The starting design is a nanobody modelled against the ATP-binding protein of a Thermotoga ABC transporter, which it meets with all three CDR loops and part of its framework.

Target sequence: MKKSYGKKKKVLDGVSFSLEKGKSLGIVGQNSAGKTTLLKILATILKPDEGRLFLFEKNALKDLSYIRKRIAFVPEFPALLEELTVRENLLFFSRLRGVKMENFIVSELMLEPFMGTLVRNASKGVKQRTALAVALFGNPELLILDEPTSGLDVESASIVRSKLKRLKEEGITVIISSHIREDIEELCDEILVINGENGGDGFERDR

Starting nanobody: DVQLVESGGGLVQPGGSLRLSCAASESTSKLRFMAWYRQGPGEQRELVAVILGERTTSYADSVKGRFTISRDNAKNMVYLLMSNLRPEDTAVYYCNRFNGEPWGQGTQVTVSS

Predicted structure:
Amino acid sequence: MKKSYGKKKKVLDGVSFSLEKGKSLGIVGQNSAGKTTLLKILATILKPDEGRLFLFEKNALKDLSYIRKRIAFVPEFPALLEELTVRENLLFFSRLRGVKMENFIVSELMLEPFMGTLVRNASKGVKQRTALAVALFGNPELLILDEPTSGLDVESASIVRSKLKRLKEEGITVIISSHIREDIEELCDEILVINGENGGDGFERDR
Amino acid sequence: DVQLVESGGGLVQPGGSLRLSCAASESTSKLRFMAWYRQGPGEQRELVAVILGERTTSYADSVKGRFTISRDNAKNMVYLLMSNLRPEDTAVYYCNRFNGEPWGQGTQVTVSS
């Protein structure tokens, strides 16, 4: 699998890269808005102003239905249903997507003790693992995560990293943004540096 | 606690070259991610070059094609070869792990005619 991308927005300008199937990419740098924007473009949630996007050897902008079935995106702050339990969220989102809830994924993410817990009462770590489980029920070929372990305690972060390592071993392509050293060192095969903040800082230089 | 000491900075004319060095207090073979950062006057510290493992590198767009990061684990050293230097490359340059503390003193690079 190969990806190429270019963009002319103030947040992103001239970004181009490719990533082989089954490899992992870490997106790092100062431009937090640019990193999130890039991830959303790769997930086909945002359309780039200019440039091309090829996913799975296809022009992603022409075959969105095919592409989106094979991609999962996990934002830093998942939009779970706060008044429903972990179990109810897993069932709701799996039914919404027409995919099967897989018990082995629940087990590997250590969610079993929390299945009856209301999401509003769950820790960030439990919420993040719930969102990751939902993303994985569709058997994505490409998994895109925005700050997947940010704000998690050590145990929760370790569970997420271990699952992501296993997914890579199974041939899943992974793209993450992270400011956490362990995420980059343990999970990434390649790095992309995004520092395109010059427009925001440089334009307001009267200070 | 890894101690990182930067050196090799100086005053250079536009178009010139410098090689920065980073000496580590412990084996760099155990430090998979190593990077060079820079901070210009009144600016935030920015990541400019990364080496992940032995040979995987990435660069900020502003220095791509002009800067080369490398490492020599036998000597516990990380290097930044800077060529075709421009006035906007003027900054204090730091060697570090990814978002690691503490930061060293850095080494000043000044590009001026």

Residues are numbered sequentially along each chain, without an antibody numbering scheme. CDR1 and CDR3 sit against the target helix bearing R181, I184 and E185, while CDR2 and framework residue L47 cover the target's hydrophobic strand residues V28, I191 and V193. All structures and outcomes here are computed, and none has been confirmed by experiment.

The first variant, Y59→V in CDR2, is predicted to stabilize the complex and becomes the running best. Tyrosine and valine both only graze target V193, so their own contacts do not explain the gain. Nearby, binder L52 now meets target I184 and binder T56 meets target E190, though some other contacts lapse.

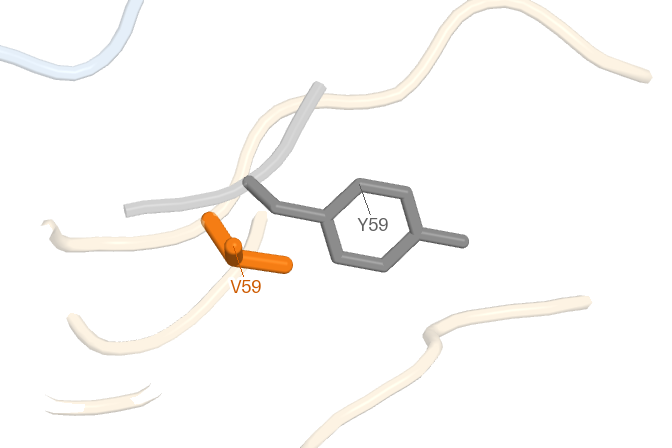
Y59→V, with the old side chain gray and the new one orange; target residues, blue in close-ups, are too distant to appear here. Throughout, dashed lines are the polar contacts of just the one model drawn; the description keeps to bonds found in a majority of the models.

With T56→W in CDR2, the design comes out far behind in the prediction. Threonine rests against target E190, and tryptophan also reaches I191 and R205. However, the nanobody shifts, and its L47 loses contact with target V28 and Q30. The large ring seems to win new contacts at the expense of existing ones.

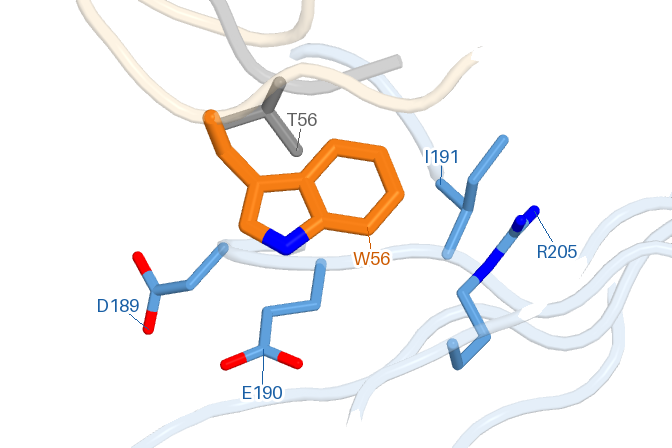
T56→W with target D189, E190, I191 and R205.

The CDR2 swap L52→R is predicted to destabilize the complex greatly. Leucine lies against target I184, C188 and I191, a nonpolar patch that probably accommodates a charge poorly. The arginine variant cannot be placed reliably on the target, so this explanation is tentative.

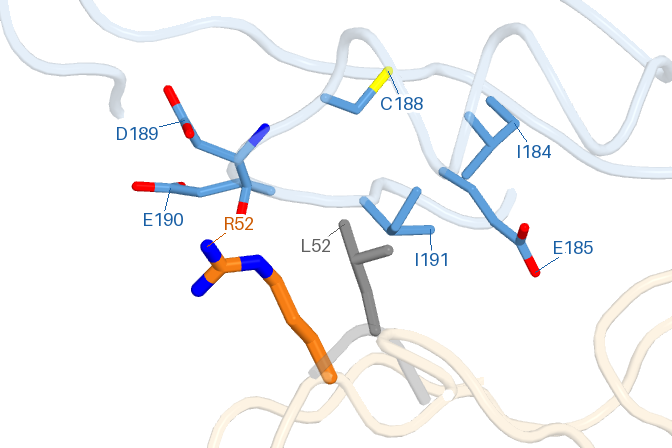
L52→R with target residues including I184, C188 and I191.

V50→W, also in CDR2, falls far behind in the prediction. Valine fits against target I191 and V193, whereas tryptophan trades V193 for F203. The binder moves, and its L47 parts from target V28, suggesting that there is no room for an indole in the original arrangement.

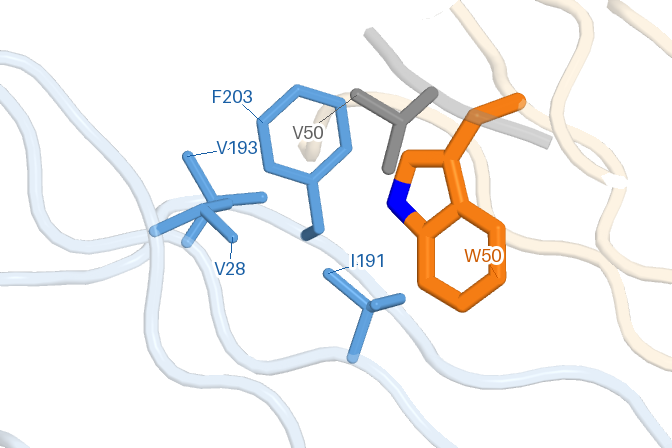
V50→W beside target V28, I191, V193 and F203.

At the same position, V50→Y is predicted to destabilize the complex by a wide margin. Tyrosine adds a hydrogen bond to the backbone of target I191, but it too exchanges V193 for F203 and displaces the nanobody. Binder F33 loses target I184 and I191. The new bond apparently cannot offset the bulk.

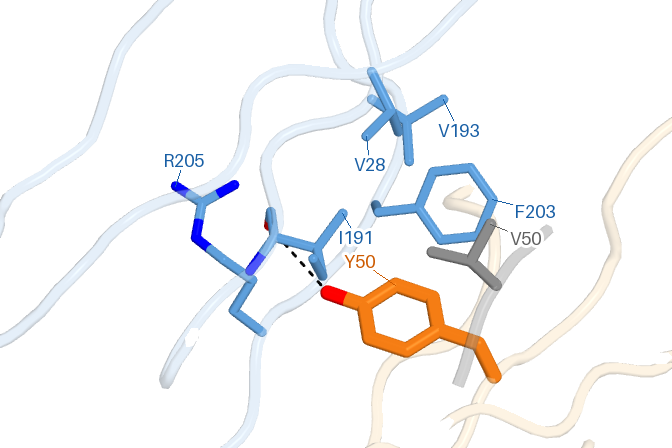
V50→Y beside target V28, I191, V193, F203 and R205.

In CDR1, F33→Y comes out behind in the prediction. Phenylalanine touches target R181, I184, E185 and I191. Tyrosine keeps all but R181, and the backbone of binder R97 also loses its hydrogen bond to that arginine. The added hydroxyl finds no partner and may crowd the site.

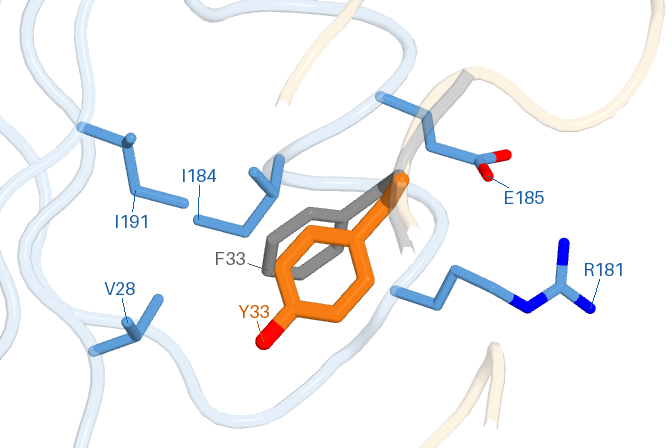
F33→Y with target V28, R181, I184, E185 and I191.

The CDR3 swap F98→Y is predicted to stabilize the complex and joins V59 in the running best. The ring keeps its contacts with target V28, H179, I180 and R181, and now also meets S178 and hydrogen-bonds to its backbone. Unlike at binder position 33, the hydroxyl has a partner within reach, which probably repays the cost of removing it from water.

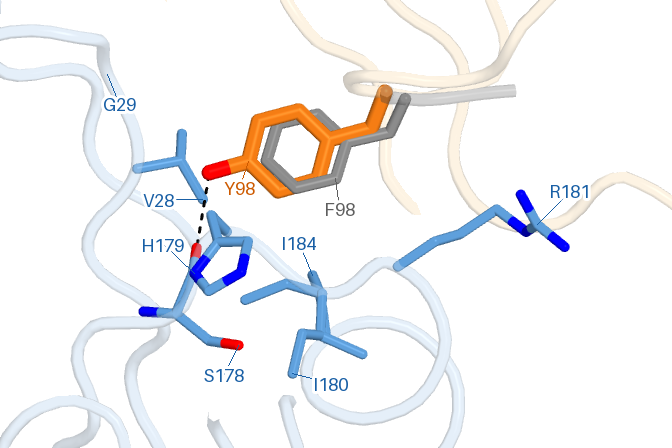
F98→Y among target residues including V28, S178, H179, I180 and R181.

Next, Y98→S leaves the design far behind in the prediction. Serine only brushes target R181, giving up the ring's packing and the bond to S178, while binder N99 loses its bond to target H179. A new salt bridge from binder E101 to target R181 does not make up the difference. The hydroxyl seems useful only with a ring to position it and fill the space.

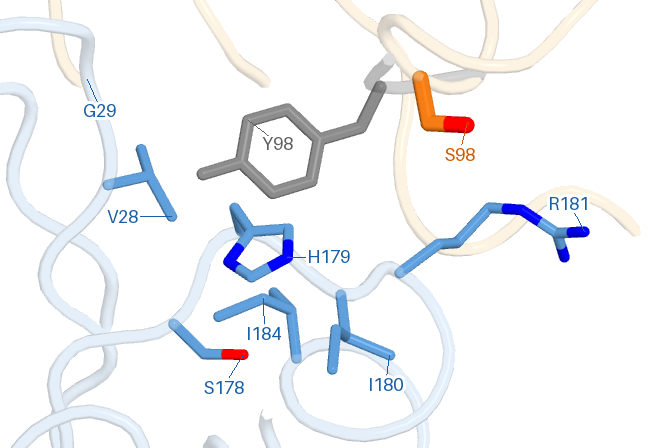
Y98→S among target residues including V28, S178, H179, I180 and R181.

S58→I in CDR2 is predicted to destabilize the complex severely. Serine lies along target I191, L192 and V193 and hydrogen-bonds to the V193 backbone. Isoleucine has no hydroxyl for that bond, and although it reaches target F203 and R205, the nanobody shifts and loses framework contacts with target V28 and Q30. Even a hydrophobic strand has polar backbone groups, and these probably favor serine.

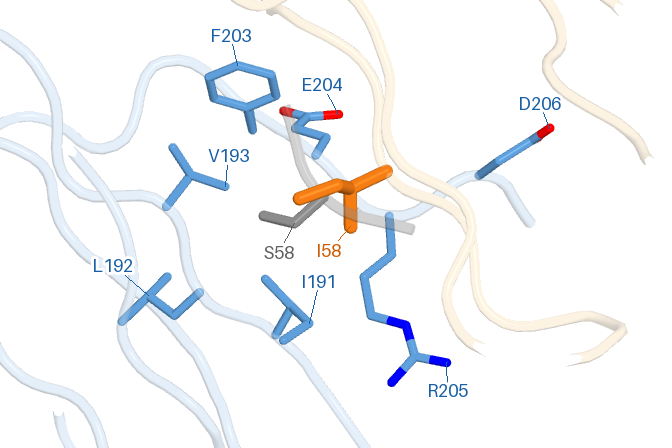
S58→I with target residues including I191, L192, V193, F203 and R205.

The variant V50→F comes out far behind in the prediction. Valine in the running best touches target V28, I191 and V193, whereas phenylalanine loses V28 and picks up F203. All three aromatic side chains move the binder, which points to size as the likely problem.

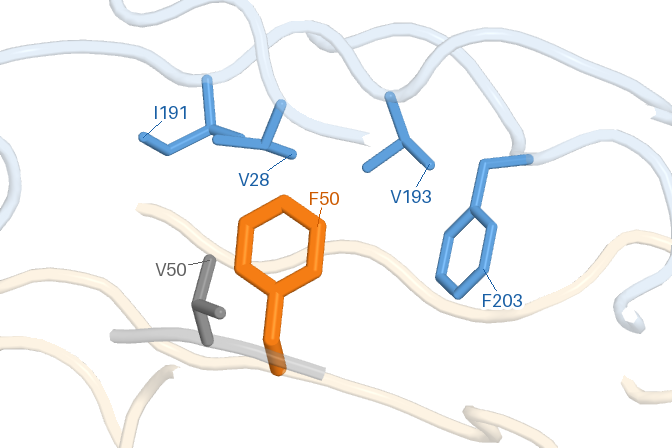
V50→F beside target V28, I191, V193 and F203.

F33→L in CDR1 is predicted to stabilize the complex, and the running best now carries L33, V59 and Y98. Leucine gives up target V28 and I191 and gains R181, while keeping I184, E185 and the hydrogen bond from its own backbone to E185. Together with the tyrosine result, this suggests that a smaller hydrophobic side chain fits the helix better.

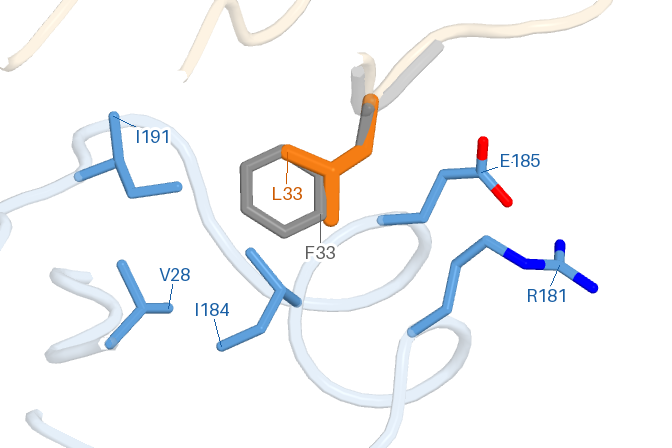
F33→L with target V28, R181, I184, E185 and I191.

With V59→L, the prediction is essentially unchanged, and valine stays. Either side chain only skims target V193. Contacts from binder L52 to target D189 and from binder A60 to target N195 disappear at little apparent cost.

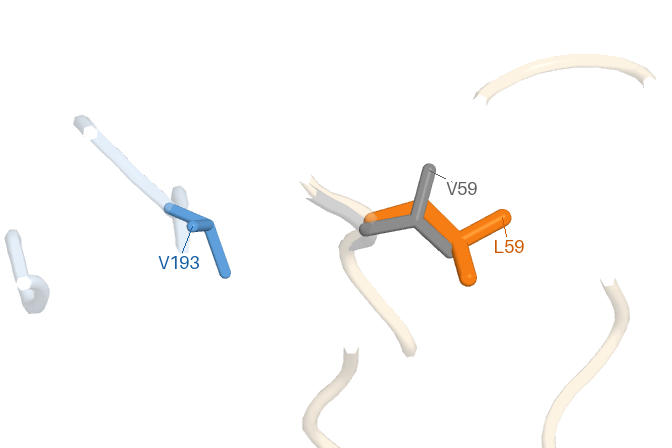
V59→L near target V193.

In CDR3, R97→F comes out behind in the prediction. Arginine forms a salt bridge with target E185 while lying against the similarly charged R181. Phenylalanine keeps that packing and removes the like-charge pairing, but forfeits the bridge, which appears to matter more.

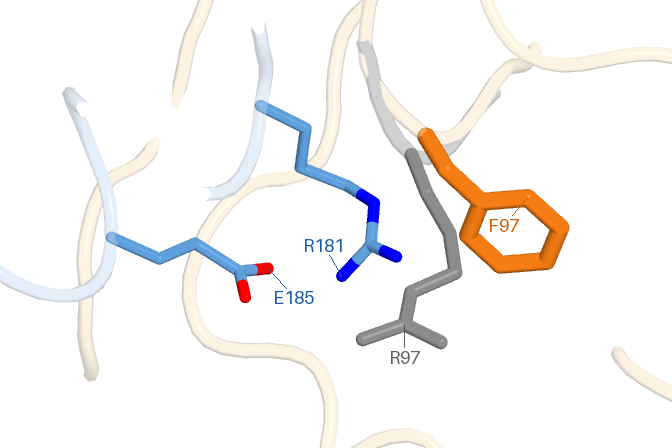
R97→F with target R181 and E185.

R97→S is predicted to destabilize the complex as well. Serine hardly reaches target R181 and cannot form the salt bridge to E185, and binder R32 loses its bond to target C188. When a large and a small neutral residue both fall short, the missing charge is a plausible common cause.

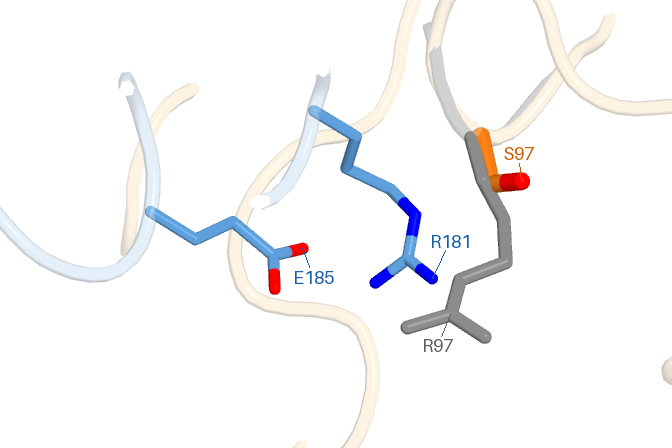
R97→S with target R181 and E185.

Back in CDR2, S58→G puts the design behind in the prediction. Glycine keeps only faint contact with target I191 and V193 and loses the hydrogen bond to the V193 backbone. Binder V50 also parts from that residue, so serine may help hold its neighbors against the strand.

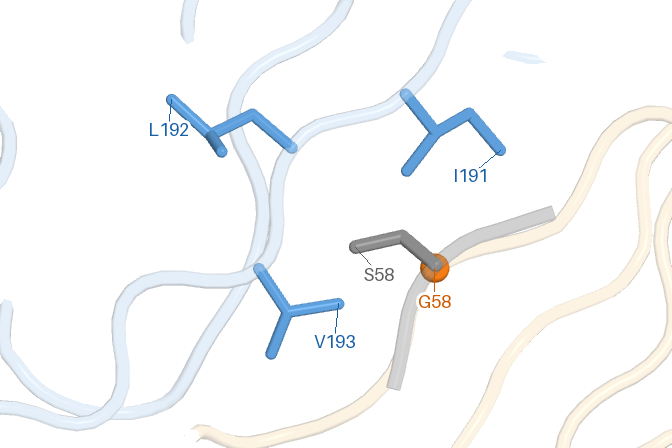
S58→G along target I191, L192 and V193.

S58→I, now made with L33 present, is again predicted to destabilize the complex greatly. Isoleucine touches target I191 and V193 but loses L192 and the backbone bond, while binder L47 and V50 lose target V28 and V193, respectively. This time there is no overall shift. Losing the hydroxyl probably hurts both glycine and isoleucine, with branched bulk adding a further penalty.

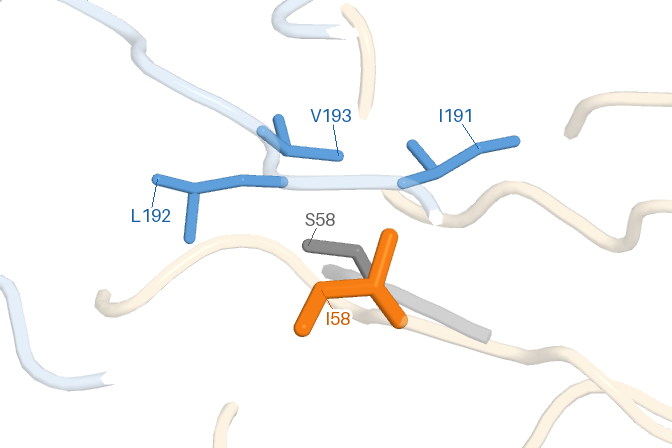
S58→I along target I191, L192 and V193.

The best design overall combines F33→L, Y59→V and F98→Y. It comes out far ahead of the start in the prediction, with a confidently modelled interface.

Final nanobody: DVQLVESGGGLVQPGGSLRLSCAASESTSKLRLMAWYRQGPGEQRELVAVILGERTTSVADSVKGRFTISRDNAKNMVYLLMSNLRPEDTAVYYCNRYNGEPWGQGTQVTVSS

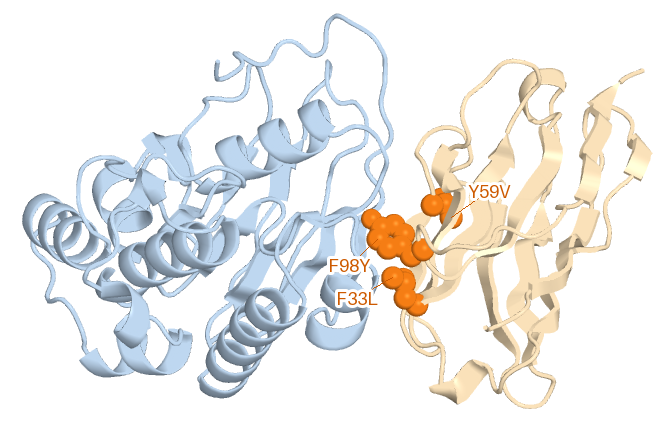
The final complex, with the target pale blue, the binder pale orange and the side chains that differ from the start as orange spheres.

Around the target's helix, the predictions favor leucine at binder position 33, arginine at 97 to pair with target E185, and tyrosine at 98 to pack beside target V28 and bond to the S178 backbone. Along the target's strands, they favor a compact valine at binder position 50, a nonpolar leucine at 52 and a small, hydrogen-bonding serine at 58. Valine and leucine serve about equally at the peripheral position 59. Binder R32, R45, L47 and N99 add hydrogen bonds in the model, though no swap tests them.

The predictions disfavor aromatic rings at binder position 50, tryptophan at 56, arginine at 52 and tyrosine at 33, along with removing the hydroxyl at 58, the charge at 97 or the ring at 98. The target appears to prefer side chains that satisfy its polar groups while leaving the nanobody seated across both helix and strands.